# A nanobody against a Xylella fastidiosa TrbG/VirB9 protein

A single lysine stands on a strand of this binding site, the only positively charged side chain among nonpolar residues, a few polar ones and a run of three acids. The target is a TrbG/VirB9 family P-type conjugative transfer protein from Xylella fastidiosa, possibly just one domain of it. Every structure and binding effect described here is calculated, and none is measured.

Target sequence: DYVVSGSARWKPVRVYNDGRKTIIEMPSKMQQSEAPALLVVHKDASLFKDDETQMVNYRVQDARYIVDTIFDKAILVSGVGSSQQKVTITRGN

Starting nanobody: EVQLVESGGGVVQPGGSLRLSCVASRISLRFTWVAWYRQTPGNQRDWLATILINNKIKYADSVKGRFTVSRDNAKNTVYLQMNSLRPEDTALYYCRDDIREYWGQGTLVTVSS

Structure prediction before any mutation:
Amino acid sequence: DYVVSGSARWKPVRVYNDGRKTIIEMPSKMQQSEAPALLVVHKDASLFKDDETQMVNYRVQDARYIVDTIFDKAILVSGVGSSQQKVTITRGN
Amino acid sequence: EVQLVESGGGVVQPGGSLRLSCVASRISLRFTWVAWYRQTPGNQRDWLATILINNKIKYADSVKGRFTVSRDNAKNTVYLQMNSLRPEDTALYYCRDDIREYWGQGTLVTVSS
Repeated sequence: DYVVSGSARWKPVRVYNDGRKTIIEMPSKMQQSEAPALLVVHKDASLFKDDETQMVNYRVQDARYIVDTIFDKAILVSGVGSSQQKVTITRGN
Repeated sequence: EVQLVESGGGVVQPGGSLRLSCVASRISLRFTWVAWYRQTPGNQRDWLATILINNKIKYADSVKGRFTVSRDNAKNTVYLQMNSLRPEDTALYYCRDDIREYWGQGTLVTVSS
């Protein structure tokens, strides 16, 4: 189970995994120019440090992000400055 | 606690150059988007440039060709090289981790003759 939060027009419509890879299904009309970057959030083991972000290997195919890992939290981000949009994906228990 | 600290601001004549630094503690700037903004009194912060994880850089039209961003991962530092400075570049300059939304405290740049 995944929770998707954020208000971007390209917000994922479905997120699931097959035990090895995560599939993020985007709206079917998403244009390539709108394709956000995916960053996986890793929790630092230290109690006094914030989370670290990291790009992971993924590919985009037929409006789907195919991610070569299973993550607990990830951020999709598009644009810069005042036009920046972010969507957060969090895996439930 | 996470800190972003800008430095390198100062007073410079029109046409001059300055290099600003943004040093991070408690987070790595290697795997995030780092942006520069500036602010004049009574106005909102204006976006200037962003360096992406893959080192691609996007610039606002107002500074393209005059400002350059670079990153030194060994020093956990991002730089803003400002050339051909004009009086309208006078502002408080901030760096920001655009993904995690951490701001620095700002460094003042004054361009005057």

Numbering runs sequentially along each chain and follows no antibody scheme. All mutations are in the binder, and each mutant is built on the running best and compared with it.

In the starting model, the binder's CDR3 lies against target Lys86 and reaches the acidic run of Asp50, Asp51 and Glu52. CDR1 meets target Thr53, while CDR2 and nearby framework residues rest on a nonpolar surface that includes target Leu39 and Val80.

## The CDR3 aspartate and CDR1

Here's my read on Asp98→Glu: probably a loss in predicted affinity. Asp98, in CDR3, makes a backbone hydrogen bond to target Lys86, and the mutant has no reliable docked pose. Glutamate keeps the charge and adds one methylene, so I suspect that side-chain length matters here.

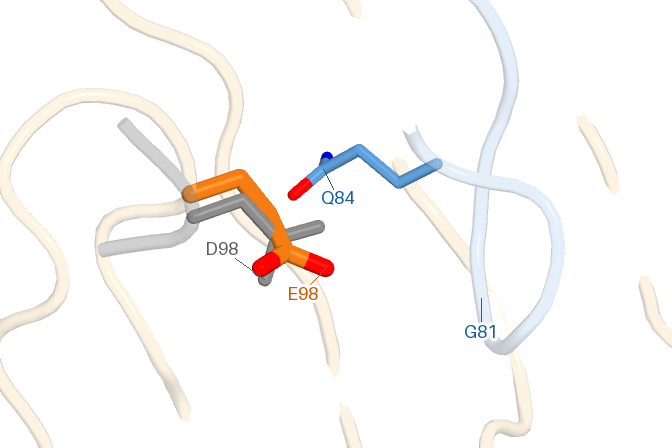
Asp98→Glu near target Gly81 and Gln84, with the old side chain in gray, the new one in orange and target residues in blue. Only one of the repeated predictions is pictured each time, with dashes for its possible hydrogen bonds; the text goes by what most predictions agree on, which may be fewer bonds.

On the matter of Ser28→Asn/Trp33→Phe, predicted binding suffers. Both sit in CDR1, where Ser28 only grazes target Glu52 and Trp33 rests on target Val77 and Val80. The mutant cannot be placed with confidence. A smaller ring may cover those valines less well, but the two mutations cannot be separated.

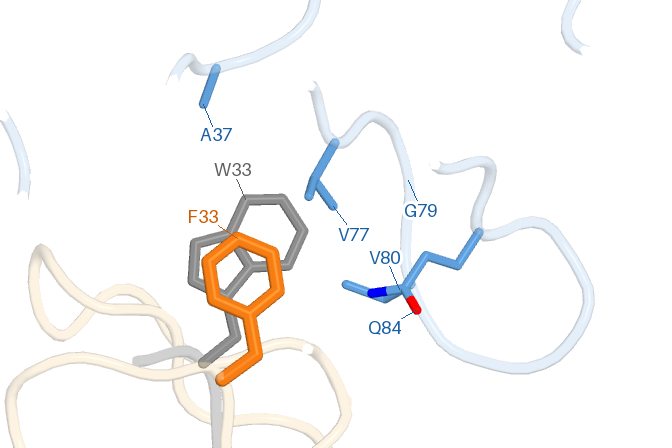
Trp33→Phe with target Val77, Gly79 and Val80.

Predicted binding verdict, Ser28→His in the binder: steady. Where serine hardly reaches target Glu52, histidine lies against it and forms a hydrogen bond. An exposed bond like this may do little more than replace one to water. The starting design remains the running best.

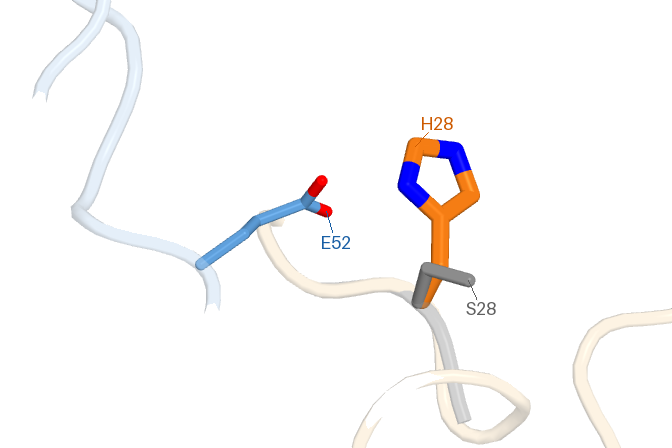
Ser28→His beside target Glu52.

Phe31→Asn/Arg96→Tyr in the binder: likely a poorer binder than the running best, by prediction. Phe31 of CDR1 hydrogen-bonds through its backbone to target Thr53, and Arg96 of CDR3 just brushes target Gln84. The mutant yields no trustworthy pose, and the old contacts do not say which change is responsible.

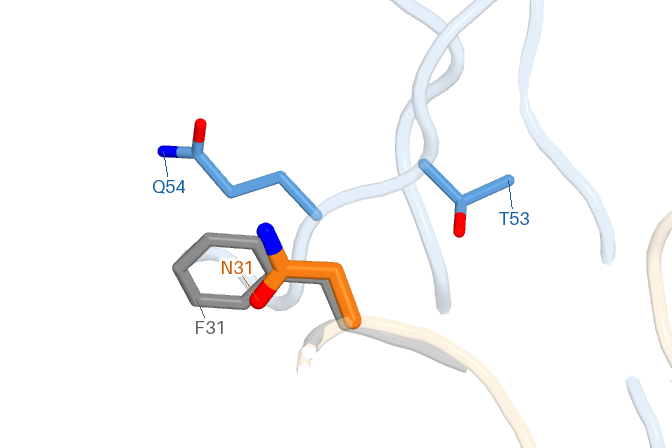
Phe31→Asn near target Thr53 and Gln54, with the mutant laid onto the earlier design's pose.

Outcome of Asp98→Trp: it strongly destabilizes the modelled complex. No dependable pose remains in which to look for the backbone bond to target Lys86. A bulky indole probably cannot fit where the short aspartate sits, and it also removes the charge.

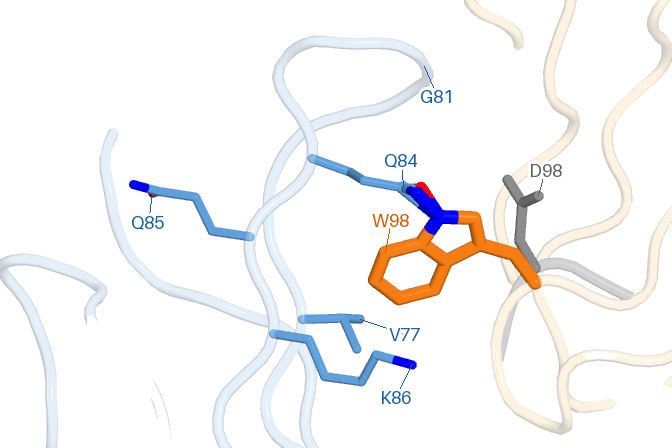
Asp98→Trp among target Val77, Gly81, Gln84 and Lys86.

Here's my read on Asp98→Gln: probably a drop in computed affinity. Again the pose that holds residue 98 against target Lys86 becomes uncertain. Glutamine and glutamate are similar in length and both fare worse, with or without a charge, which suggests that the position needs aspartate's short reach.

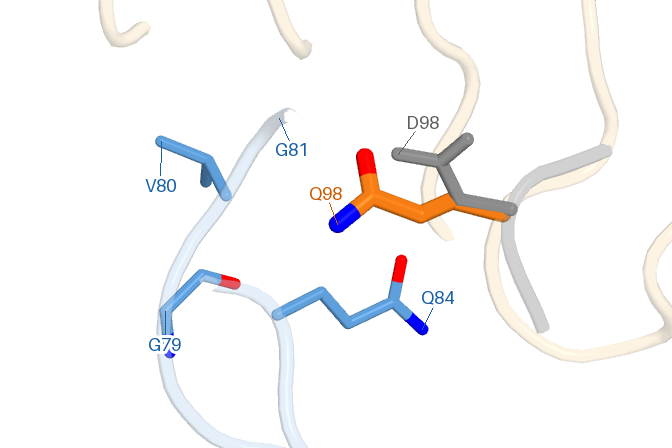
Asp98→Gln near target Val80, Gly81 and Gln84.

## Along the acidic run and Thr53

On the matter of Ile27→Val, predicted binding is essentially unaffected. This CDR1 isoleucine skims target Asp50 and Glu52, and valine just as lightly touches target Asp51. Neither hydrocarbon side chain can hydrogen-bond to a carboxylate, so there seems little to gain or lose.

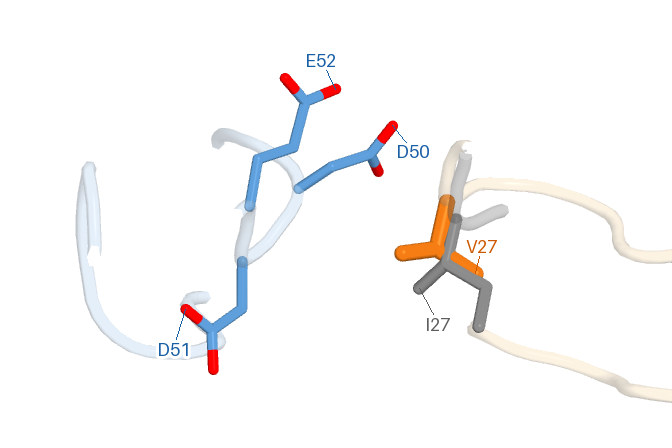
Ile27→Val beside target Asp50, Asp51 and Glu52.

Computed binding verdict, Tyr102→Phe in the binder: steady. Tyr102, at the end of CDR3, lies against target Asp50 and hydrogen-bonds to it. Phenylalanine keeps the ring contact and gives up the bond, so the hydroxyl appears dispensable.

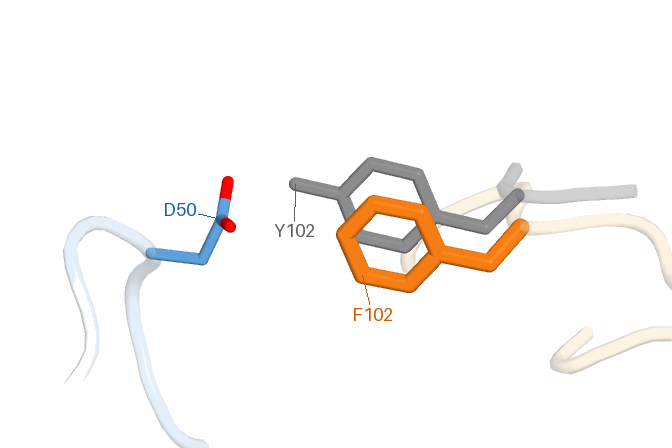
Tyr102→Phe against target Asp50.

Phe31→Asn in the binder: predicted to be about on par with the running best. The backbone hydrogen bond to target Thr53 survives, as it can when the side chain takes no part in it. This points to Arg96→Tyr, alone or in combination, as the trouble in the earlier pair. No mutation has yet been carried forward.

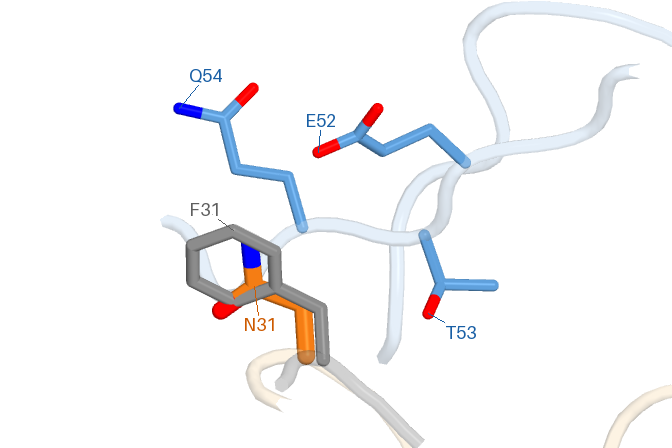
Phe31→Asn with target Glu52, Thr53 and Gln54.

## CDR3 and CDR2, from Lys86 to Leu39

Outcome of Glu101→Asp: it stabilizes the modelled complex. Glu101 of CDR3 both presses against target Lys86 and forms a salt bridge with it. Aspartate keeps only the salt bridge, and elsewhere binder Phe31 settles onto target Gln54. A shorter acid has less freedom to lose on binding, which may make the same ion pair cheaper to form. This mutant becomes the running best.

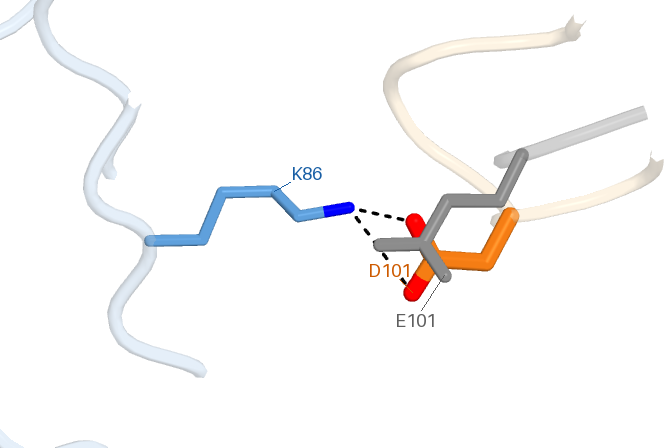
Glu101→Asp facing target Lys86.

Here's my read on Ile53→Asn/Arg100→Lys: probably a gain in predicted affinity. In CDR2, binder Ile53 contacts target Leu39 and Met55, whereas asparagine keeps only Leu39. In CDR3, Arg100 has by now slipped to a faint touch on target Asp51, and lysine lightly meets target Asp51, Glu52 and Thr53.

Binder Ile99 also gains contact with target Thr53, so CDR3 may be seating more closely. The contacts at the mutated positions do not explain the gain, and neither mutation can claim it alone. Both are carried forward.

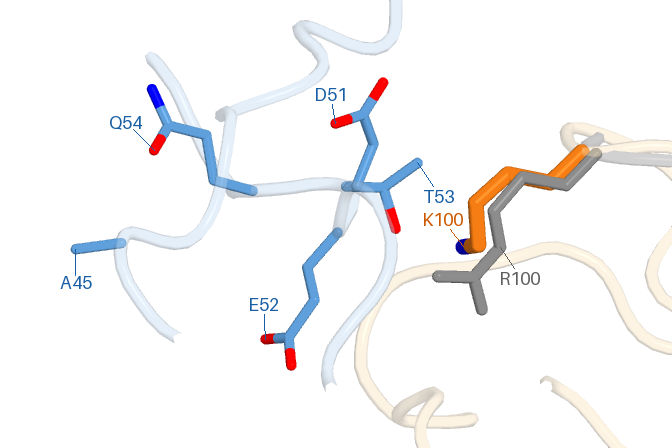
Arg100→Lys near target Asp51, Glu52 and Thr53.

On the matter of Asp98→Glu/Ile99→Val, modelled binding suffers. In the running best, Asp98 touches and hydrogen-bonds to target Gln84. Glutamate loses that bond, though it keeps the touch and the backbone bond to target Lys86. Ile99 spans target Leu39, Thr53, Ile75 and Val77, while the smaller valine reaches only Leu39 and Ile75.

Binder Phe31 also trades its backbone bond to target Thr53 for simple contact. Thinner nonpolar packing may contribute, but Asp98→Glu is unfavorable even by itself in the starting design, so valine's share is unknown.

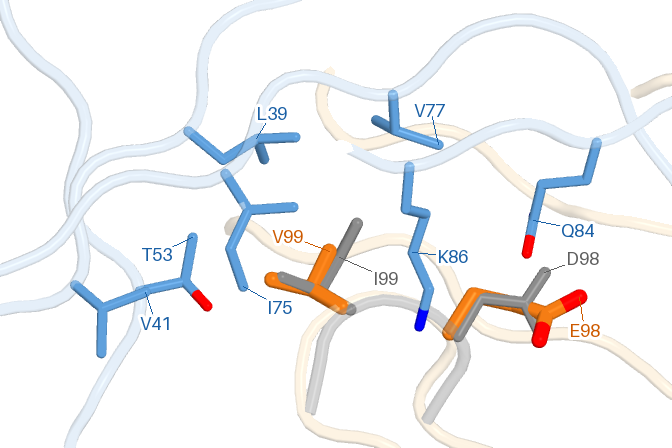
Asp98→Glu/Ile99→Val with target Leu39, Thr53, Ile75, Val77, Gln84 and Lys86.

Predicted binding verdict, Ser28→Thr/Asp98→Leu in the binder: much worsened. Ser28 has only a marginal contact with target Glu52, whereas Asp98 bonds to target Gln84 and Lys86. The mutant has no credible pose. Leucine's side chain cannot hydrogen-bond to glutamine, and the other results at position 98 make it the likelier cause, although it is not tested alone.

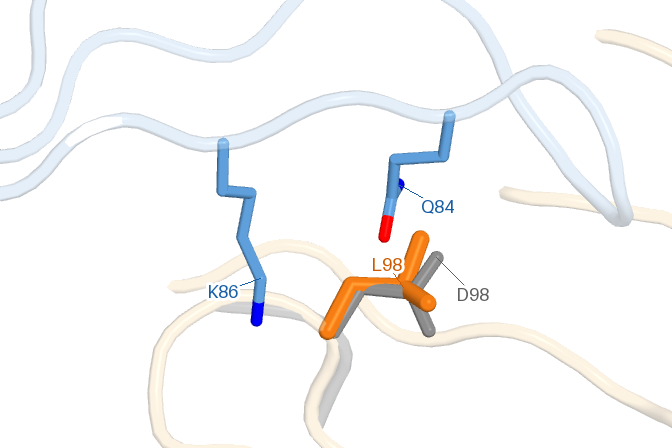
Asp98→Leu near target Gln84 and Lys86, with the mutant laid onto the earlier design's pose.

Asp98→Glu/Lys100→Arg in the binder: expected to bind more poorly than the running best. Arginine improves on lysine's light contacts, forming a salt bridge with target Glu52, bonding to the backbone of target Asp51 and lying against Asp51 and Thr53. Glutamate keeps the backbone bond to target Lys86 but loses target Gln84 altogether. The richer contacts at position 100 do not rescue the pair, consistent with a recurring cost for lengthening Asp98.

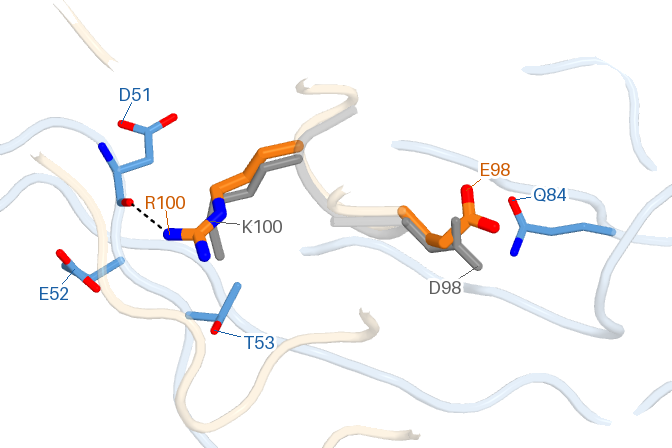
Asp98→Glu/Lys100→Arg with target Asp51, Glu52, Thr53 and Gln84.

## CDR1 at Glu52 and Thr53

Outcome of Ile27→Thr: it stabilizes the predicted complex. Isoleucine has no consistent target contact in the running best, while threonine hydrogen-bonds to target Glu52. Binder Lys100 now forms a salt bridge with the same glutamate.

Threonine is close in shape to valine, which makes no difference in the starting design, so the hydroxyl is the probable source of the gain. The neutral result for His28 suggests that the placement of a bond to Glu52 matters too. Thr27 joins the running best.

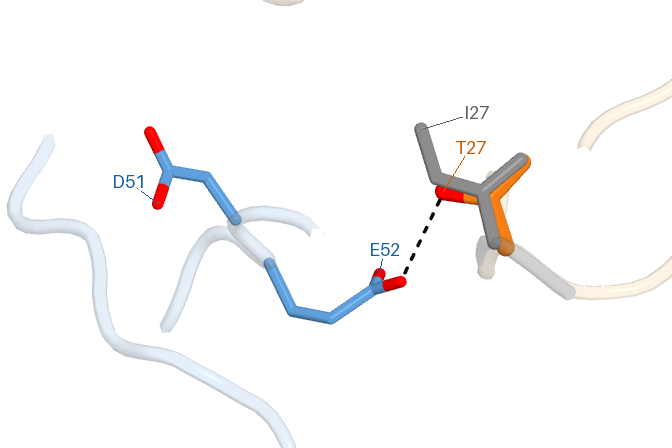
Ile27→Thr beside target Asp51 and Glu52.

Here's my read on Phe31→Ser/Lys100→Gln: probably a loss in computed affinity. Phe31 now covers target Thr53, Gln54 and Met55. Serine keeps the backbone bond and adds hydrogen bonds to Thr53, but gives up that coverage. Glutamine loses lysine's salt bridge with target Glu52, instead touching target Asp51 and Thr53 and bonding to the Asp51 backbone.

Nearby, binder Arg26 gains a salt bridge and a backbone bond with target Asp50, and binder Thr27 switches to the Asp51 backbone. Both Thr27 and Ser28 of the binder let go of Glu52, and Asp98 loses packing against target Gln84. The new bonds apparently fail to repay the loss around Glu52 or of the ring, and I cannot separate the two. Neither mutation is kept.

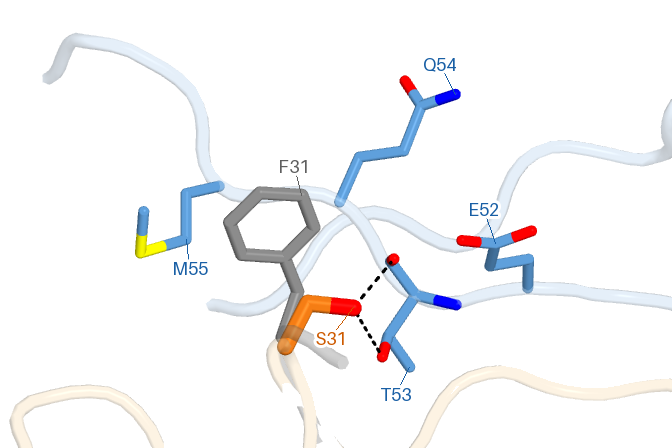
Phe31→Ser with target Glu52, Thr53, Gln54 and Met55.

## What the target wants

The best design overall carries Ile27→Thr/Ile53→Asn/Arg100→Lys/Glu101→Asp. It is predicted to bind far better than the starting nanobody, and its modelled interface is moderately confident.

Final nanobody: EVQLVESGGGVVQPGGSLRLSCVASRTSLRFTWVAWYRQTPGNQRDWLATILNNNKIKYADSVKGRFTVSRDNAKNTVYLQMNSLRPEDTALYYCRDDIKDYWGQGTLVTVSS

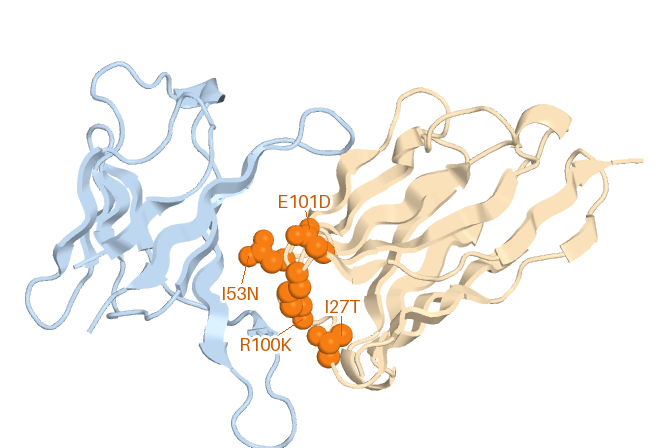
The whole final complex, with the target in pale blue, the binder in pale orange and the side chains that differ from the start as orange spheres.

The predictions favor a CDR3 that runs along target Lys86, with backbone bonds from binder positions 98 and 99 and a short acid at 101 for the salt bridge. Position 98 is best left as aspartate, which also bonds to target Gln84. Ile99 supplies a branched nonpolar side chain for target Leu39, Thr53, Ile75 and Val77.

At target Glu52, the models favor a small hydroxyl donor at binder position 27 and a positive charge at 100, joined by the backbone of Ser28. Binder position 31 holds target Thr53 through its backbone, and the Phe31 ring covers target Thr53 to Met55, though asparagine is tolerated in the starting design. Binder Trp33 covers target Val77, binder Asn53 meets target Leu39, and binder Trp47, Thr50 and Lys58 surround target Val80.

The clearest thing to avoid is a longer or bulkier residue at binder position 98. Shrinking Trp33 or Ile99, replacing Arg96 and neutralizing position 100 are also suspect, though each appears only in a pair. Extra hydrogen bonds alone are no guarantee of better predicted binding.